Researcher: The target is a PqqD family protein from Sphingomonadales: MKTGDPRAIYRRCEDLVVCDLDGGSALLDLNTSTYFKLNGTASFIWEKLGDRPMSADMLAEELIQVYDVDKAVCLPDIQNVLAELATAKLVTTVHP

The starting minibinder is: NKPANSPVVQSMQNGEPGVQEIGPDSKISLEEAMRILMKLAPSVIKKYPNDPKKMIKGLLLTKRYMILKLKKHLQ

This is the structural model for those sequences.
Amino acid sequence: MKTGDPRAIYRRCEDLVVCDLDGGSALLDLNTSTYFKLNGTASFIWEKLGDRPMSADMLAEELIQVYDVDKAVCLPDIQNVLAELATAKLVTTVHP
Amino acid sequence: NKPANSPVVQSMQNGEPGVQEIGPDSKISLEEAMRILMKLAPSVIKKYPNDPKKMIKGLLLTKRYMILKLKKHLQ
Repeated sequence: MKTGDPRAIYRRCEDLVVCDLDGGSALLDLNTSTYFKLNGTASFIWEKLGDRPMSADMLAEELIQVYDVDKAVCLPDIQNVLAELATAKLVTTVHP
Repeated sequence: NKPANSPVVQSMQNGEPGVQEIGPDSKISLEEAMRILMKLAPSVIKKYPNDPKKMIKGLLLTKRYMILKLKKHLQ
């Protein structure tokens, strides 16, 4: 199920501490005292959102520049991971 | 060519969840938990160098996670 506009803009939530792991990242949420592990795709997304708010379409364009995958394959996965991040309250949408 | 077996490509191919909450019941070994703690503590310090209240909170939370994981391991 597609769960979002690929042009919707996301940004990181605040008060999250990140560290790099082999193949992913770990996050600590200071407000909920909760820890998360991010897979490789989620870690990539998290890292890029540190530079500026970005949409799924923008993230897919960044990802295909670095990895050997088609945009048609990675865009739905990026949308799904953004939805997971939003559900966990790690990212939020920004309205134009 | 770009790497085909990178963690990013592998996570797309494996269908693994992008986000997993880590609790005392997680399947992360004590050794892996120690590794995460060793990396999180400096990250807390770097993120809040001028906010000692948040820095101390972050460091205490990383310690609490280790204690809870160790208790689970010993049971």

Modeller: All structures and binding effects here are predictions from modelled interfaces, not measurements.

Researcher: Does changing the binder's lysine 2 to serine, glutamine 20 to tyrosine, tyrosine 48 to phenylalanine and leucine 61 to isoleucine improve binding?

Modeller: No, the prediction is a regression. The mutant has no reliable pose, so its contacts and the cause are uncertain. In the starting design, Tyr48 hydrogen-bonds to target Asp15, which phenylalanine cannot do, and Leu61 rests against target Leu28, Leu30 and Ser33. The starting design remains the current lead.

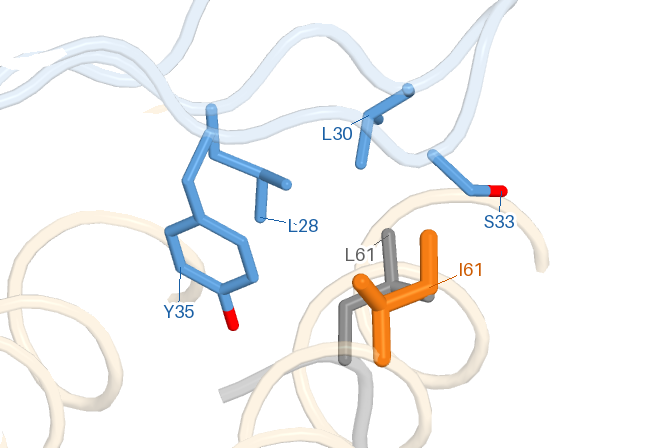
Leucine 61 to isoleucine near target Leu28, Leu30, Ser33 and Tyr35, with the old side chain gray, the new one orange and target residues blue. Dashes in these pictures mark polar contacts in a single prediction; only those that persist from model to model count as bonds in the text.

Researcher: Evaluate lysine 2 to leucine with serine 6 to alanine: better binder, worse or equivalent?

Modeller: Equivalent, as modelled. In the binder's opening loop, Leu2 gives up lysine's hydrogen bond to the target's Ile64 backbone but still meets target Val66 and Tyr67. Ala6 touches Tyr67 as serine does. Neither polar group seems essential, and the current lead stands.

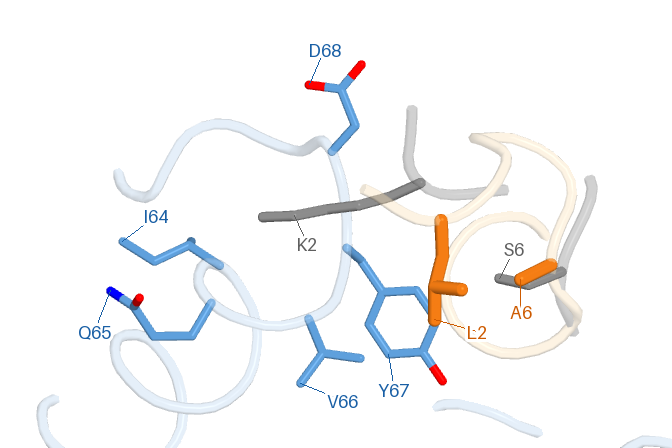
Lysine 2 to leucine and serine 6 to alanine beside target Ile64 through Asp68.

Researcher: Do lysine 27 to aspartate and tyrosine 65 to phenylalanine weaken or strengthen the grip?

Modeller: They are predicted to strengthen it, and this mutant becomes the current lead. Loop position 27 has no persistent target contact either way. In the third helix, Phe65 lies against target Tyr35 as tyrosine does, suggesting the ring suffices. Binder Leu40 also gains target Leu28, but neither substitution can be credited alone.

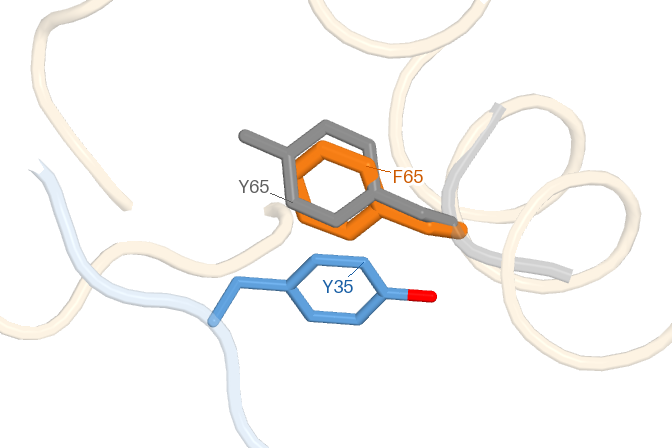
Tyrosine 65 to phenylalanine beside target Tyr35.

Researcher: Could serine 11 to glycine, glutamate 21 to phenylalanine, serine 43 to leucine and tyrosine 48 to histidine boost binding?

Modeller: No, they likely reduce it sharply. Leu43 touches target Val17 but lacks serine's hydrogen bond to the Val18 backbone, and His48 loses the bond to target Asp15. Gly11 only grazes the target, while Phe21 keeps target Thr34 but drops Phe36. These losses may add up.

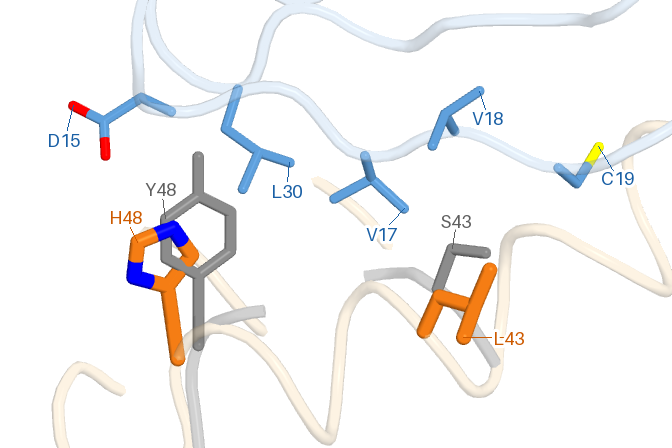
Tyrosine 48 to histidine and serine 43 to leucine near target Asp15, Val17, Val18 and Leu30, with the old binder overlaid on the new pose.

Researcher: Which way does affinity move with serine 11 to alanine and glutamate 21 to lysine?

Modeller: Predicted affinity stays put, so neither is kept. Ala11, in the first helix, retains target Asn39 but loses the hydrogen bond to the Gly40 backbone. Lys21, on the binder's strand, touches target Thr34 and Phe36 despite the charge reversal, so charge there seems unimportant.

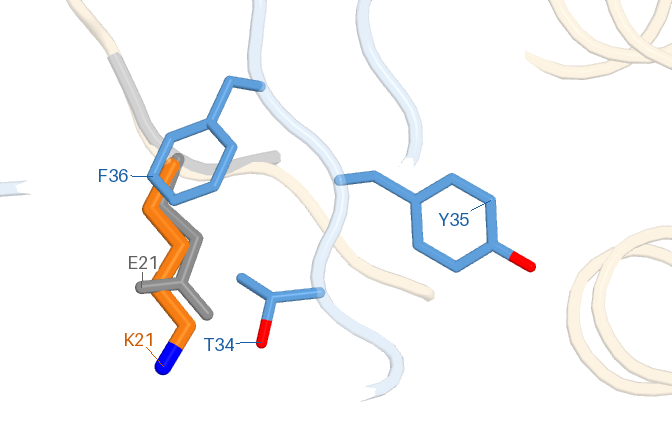
Glutamate 21 to lysine beside target Thr34, Tyr35 and Phe36.

Researcher: Are serine 6 to tyrosine and lysine 54 to phenylalanine an improvement?

Modeller: No, a large predicted regression. Tyr6 reaches beyond target Tyr67 to Leu63, Val69 and Cys74 and hydrogen-bonds to Asp77, while binder Lys2 loses several contacts. In the third helix, Phe54 keeps target Leu30 but forfeits the salt bridge to Asp15. That lost charge pair or crowding by the tyrosine could outweigh the new contacts.

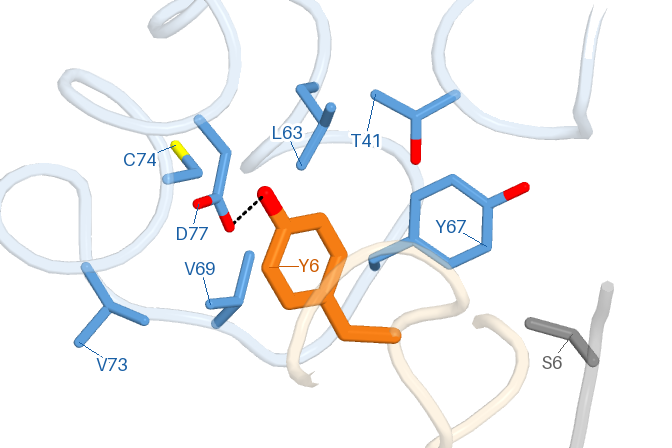
Serine 6 to tyrosine among target Leu63, Tyr67, Val69, Cys74 and Asp77, with the old binder overlaid on the new pose.

Researcher: How do valine 8 to threonine and serine 43 to arginine compare with the current lead?

Modeller: They give a worse binder in the prediction. Val8, in the first helix, sits against target Gly40, Leu63 and Tyr67. Thr8 keeps Leu63 but trades the others for Thr41 and Asp77. Arg43 preserves the bond to the target's Val18 backbone, so suspicion falls on placing a hydroxyl in a largely nonpolar patch, though this isn't isolated.

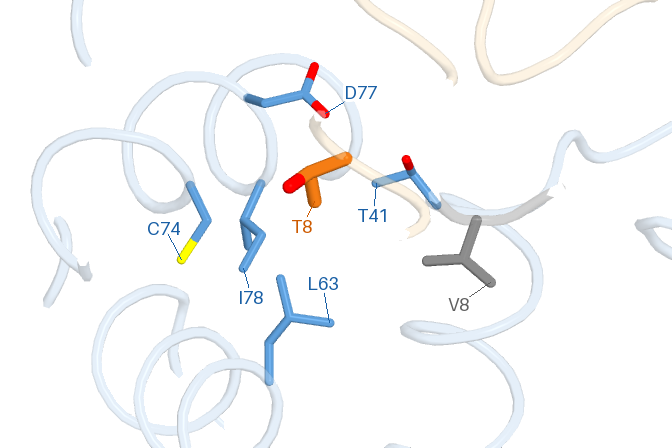
Valine 8 to threonine near target Thr41, Leu63 and Asp77, with the old binder overlaid on the new pose.

Researcher: Is the grip weaker or stronger with valine 8 to histidine, serine 11 to threonine, lysine 47 to methionine and tyrosine 48 to arginine?

Modeller: Weaker, as computed. His8 and Thr11 hydrogen-bond to target Asp77 and Asn39 respectively, but His8 and binder Met12 both lose target Leu63. Met47 leaves target Leu16 and Val17 for Leu30, and Arg48 makes no lasting contact. The new polar bonds apparently fail to repay the lost packing.

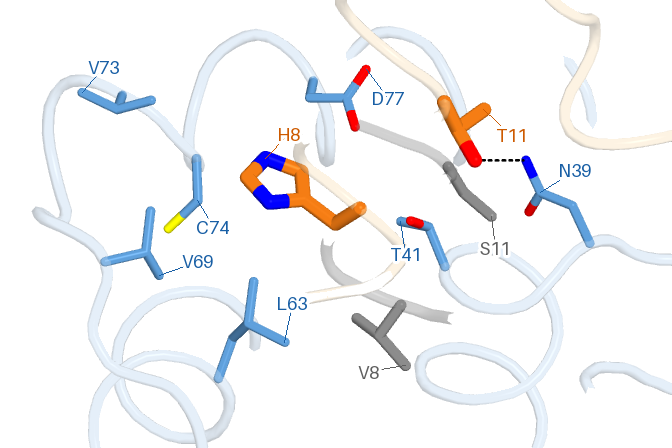
Valine 8 to histidine and serine 11 to threonine near target Asn39, Thr41, Cys74 and Asp77.

Researcher: Might proline 7 to asparagine and isoleucine 22 to leucine boost binding?

Modeller: No, they likely reduce it, and the contacts don't explain why. Asn7 still touches target Gly23. Leu22 keeps the backbone pairing with target Tyr35 and the packing on Tyr35 and Phe36, and adds Lys37. Proline's rigidity early in the first helix or isoleucine's branching might matter.

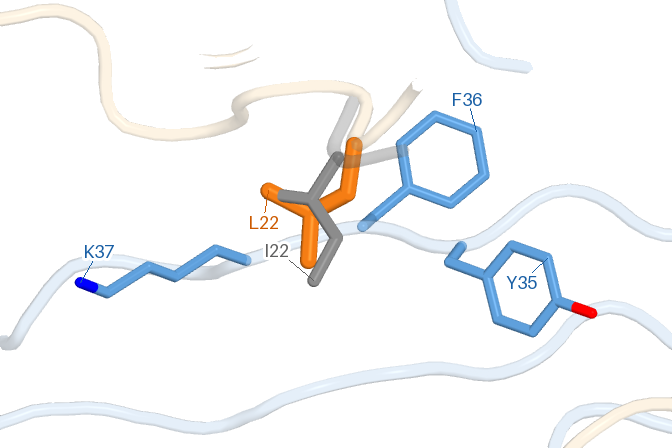
Isoleucine 22 to leucine beside target Tyr35, Phe36 and Lys37.

Researcher: Where does affinity go with tyrosine 48 to methionine and leucine 61 to phenylalanine?

Modeller: Steeply downward in the prediction. Met48 holds neither target Asp15 nor Leu30. Phe61, in the third helix, touches target Ser33 and Tyr35 but loses Leu28, Leu30 and the backbone hydrogen bond to Tyr35. Binder Lys57 also releases the Leu30 backbone, so the whole patch around that target leucine seems to loosen.

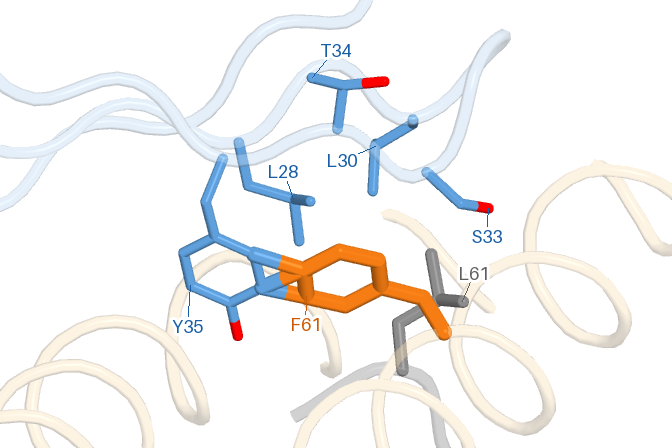
Leucine 61 to phenylalanine near target Leu28, Leu30, Ser33 and Tyr35.

Researcher: Do lysine 2 to leucine, isoleucine 36 to histidine, leucine 37 to valine and lysine 39 to arginine improve binding?

Modeller: No, a regression is predicted. Leu2 touches only target Asp68, though an earlier mutant tolerates this substitution. In the second helix, His36 keeps target Leu21 and adds a hydrogen bond to Tyr35, Val37 loses a faint Tyr35 contact, and Arg39 copies lysine's contacts. A polar ring against Leu21 may be costly, but the contacts give no clear cause.

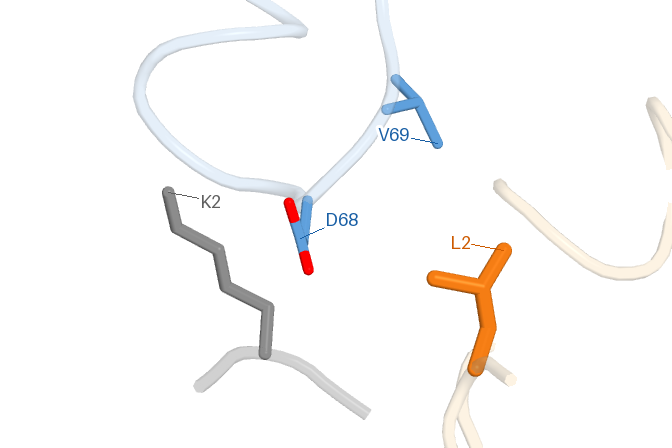
Lysine 2 to leucine near target Asp68 and Val69, with the old binder overlaid on the new pose.

Researcher: Evaluate serine 11 to histidine, valine 19 to methionine, glutamate 21 to glutamine and proline 42 to lysine.

Modeller: A much better binder by prediction, and the new current lead. On the strand, Met19 keeps target Phe36, Glu84 and Leu85 and trades Leu38 for Leu90, so its longer, flexible chain may fit this hydrophobic patch better. His11 and Gln21 retain their predecessors' contacts. Lys42 makes no steady contact, but removing proline could regularize the second helix, where Leu40 gains target Ala26. The credit can't be divided.

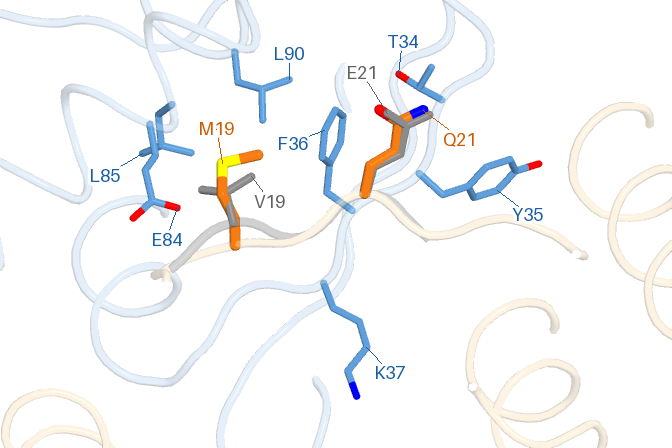
Valine 19 to methionine and glutamate 21 to glutamine near target Thr34, Phe36, Glu84, Leu85 and Leu90.

Researcher: Do valine 8 to glycine, isoleucine 36 to valine, lysine 57 to glutamate and leucine 61 to alanine weaken or strengthen the grip?

Modeller: They are expected to weaken it. Gly8 loses target Gly40 and Tyr67, Val36 loses target Lys37, and Ala61 no longer reaches target Leu30. Glu57 cannot donate lysine's hydrogen bond to the Leu30 backbone. The smaller side chains probably leave gaps.

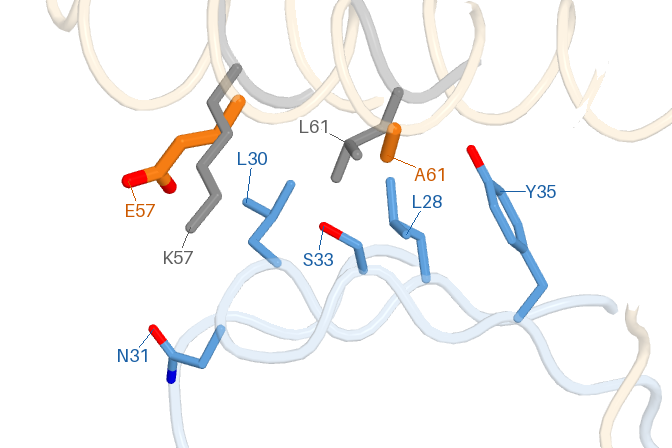
Leucine 61 to alanine and lysine 57 to glutamate near target Leu30, Ser33 and Tyr35.

Researcher: Could valine 8 to glutamine, isoleucine 22 to alanine, glutamate 32 to tryptophan and lysine 54 to histidine boost binding?

Modeller: No, they likely reduce it greatly. Two salt bridges go: Trp32 merely packs on target Lys37, Leu21 and Ala26, and His54 keeps just a hydrogen bond to target Asp15. Gln8 touches only target Leu63, and Ala22 loses Lys37. A new salt bridge from binder Arg35 to target Asp22 apparently doesn't compensate.

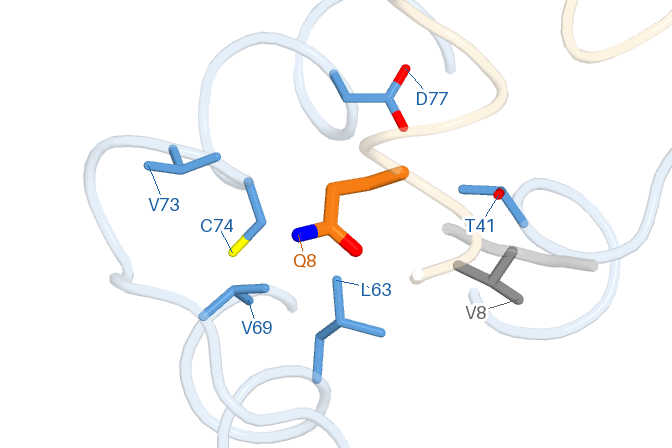
Valine 8 to glutamine near target Thr41 and Leu63, with the old binder overlaid on the new pose.

Researcher: Which direction does affinity take with histidine 11 to serine and glutamine 20 to glutamate?

Modeller: Neither; it is predicted to stay put, so the current lead stands. Ser11 contacts target Asn39 and Gly40 as histidine does, suggesting His11 contributes little to the earlier gain. Position 20 pairs with target Lys37 through its backbone, which glutamate preserves.

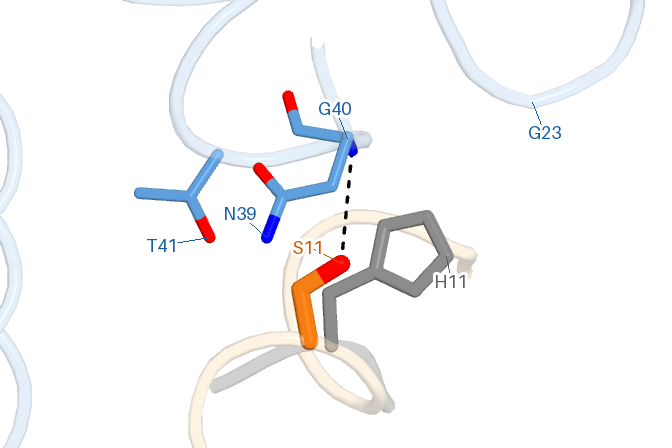
Histidine 11 to serine near target Gly23, Asn39, Gly40 and Thr41.

Researcher: Are lysine 2 to arginine, proline 3 to serine, lysine 57 to arginine and leucine 61 to methionine an improvement?

Modeller: No; modelled binding is neither better nor worse, and none is kept. Arg2 and Ser3 let go of the target. Arg57 retains the bond to the target's Leu30 backbone and adds one to Ser33, while Met61 keeps leucine's contacts and adds packing on target Leu28 and Tyr35. Either the gains offset the losses or the opening loop matters little.

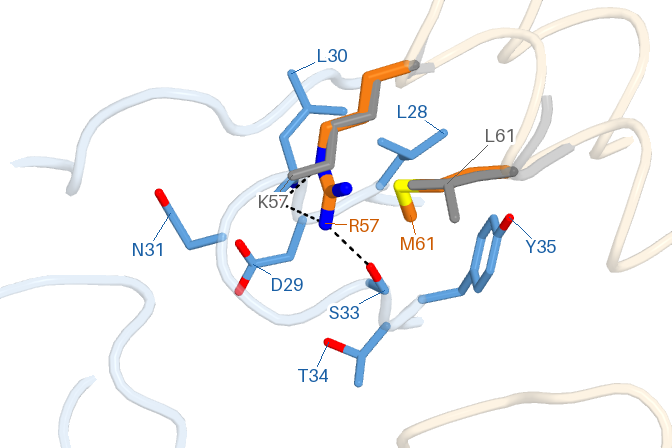
Leucine 61 to methionine and lysine 57 to arginine near target Leu28, Leu30, Ser33 and Tyr35.

Researcher: Better, worse or equivalent with serine 6 to threonine and valine 44 to lysine?

Modeller: A far worse binder in the prediction, with no trustworthy pose to inspect. In the current lead, Ser6 touches target Tyr67 and Val44, in the second helix, rests on target Val17. Forcing a long, charged side chain against that valine is a plausible but unconfirmed cause.

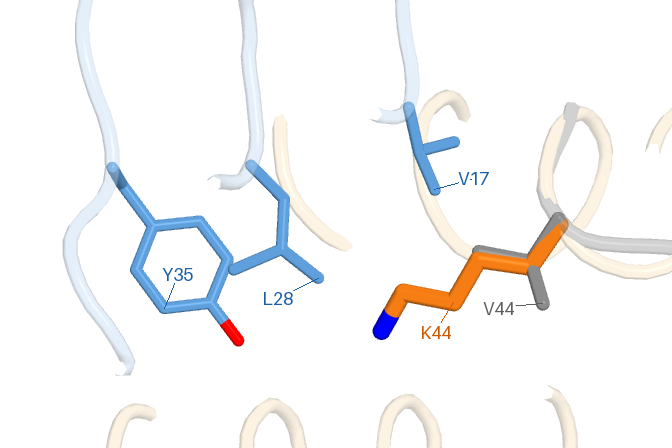
Valine 44 to lysine near target Val17, Leu28 and Tyr35.

Researcher: Do proline 7 to glycine, methionine 12 to isoleucine, glutamate 16 to tyrosine and methionine 19 to arginine weaken or strengthen the grip?

Modeller: They weaken the predicted grip greatly, and the pose shifts. Tyr16 takes over target Leu63, Val69, Cys74 and Asp77 from Met12, leaving Ile12 only Tyr67, and Gly7 loses target Gly23. Arg19 abandons target Phe36, Glu84, Leu85 and Leu90, probably because a charge suits that mostly hydrophobic patch poorly.

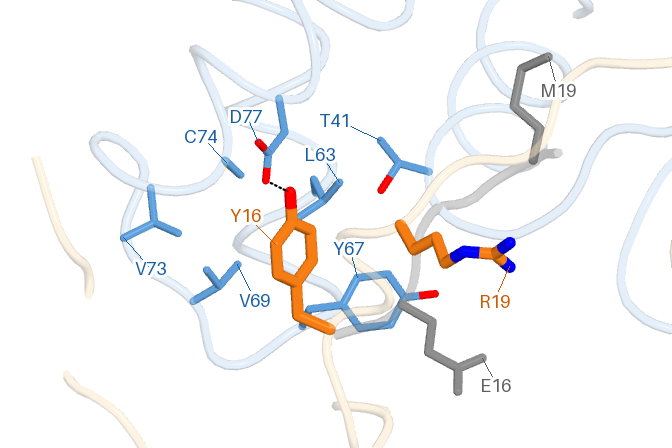
Methionine 19 to arginine and glutamate 16 to tyrosine, shown with target Leu63, Tyr67, Val69, Cys74 and Asp77 and the old binder overlaid on the new pose.

Researcher: Which design is best overall?

Modeller: The current lead, with a confidently modelled interface and far better predicted binding than the start. It carries His11, Met19, Gln21, Asp27, Lys42 and Phe65: NKPANSPVVQHMQNGEPGMQQIGPDSDISLEEAMRILMKLAKSVIKKYPNDPKKMIKGLLLTKRFMILKLKKHLQ

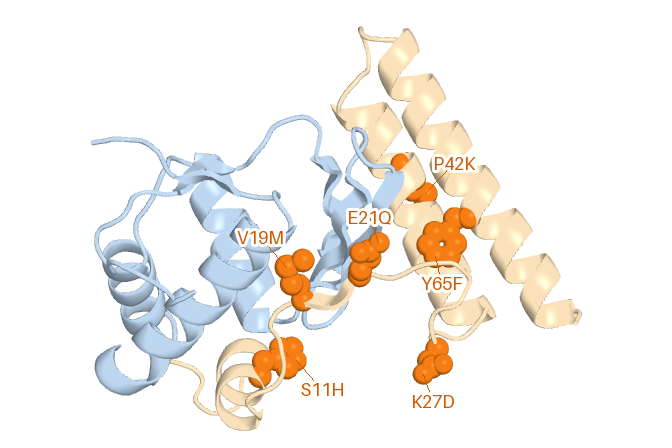
The final complex, with the target pale blue, the binder pale orange and side chains that differ from the start as orange spheres.

Researcher: What does this target want from a binder?

Modeller: The predictions favor backbone pairing of binder positions 18, 20 and 22 with target Asn39, Lys37 and Tyr35, surrounded by well-fitted nonpolar side chains. These include Met19 against target Phe36, Leu85 and Leu90, Val8 against Tyr67, and Met12 against Leu63 and Val69. Binder Ile36, Leu40 and Val44 cover target Leu21, Cys19 and Val17, leucine or methionine at 61 meets target Leu30, and Phe65 meets target Tyr35.

The favored polar links are binder Tyr48 and Lys54 to target Asp15, Glu32 to target Lys37, and lysine or arginine at 57 to the target's Leu30 backbone. Binder positions 2, 11 and 21 tolerate several side chains.

The predictions argue against replacing Val8 with glycine or polar residues, putting charge at 19 or 44, replacing Tyr48, or trading salt bridges for bulky rings. Since every mutant combines substitutions, these preferences are inferences from groups of changes.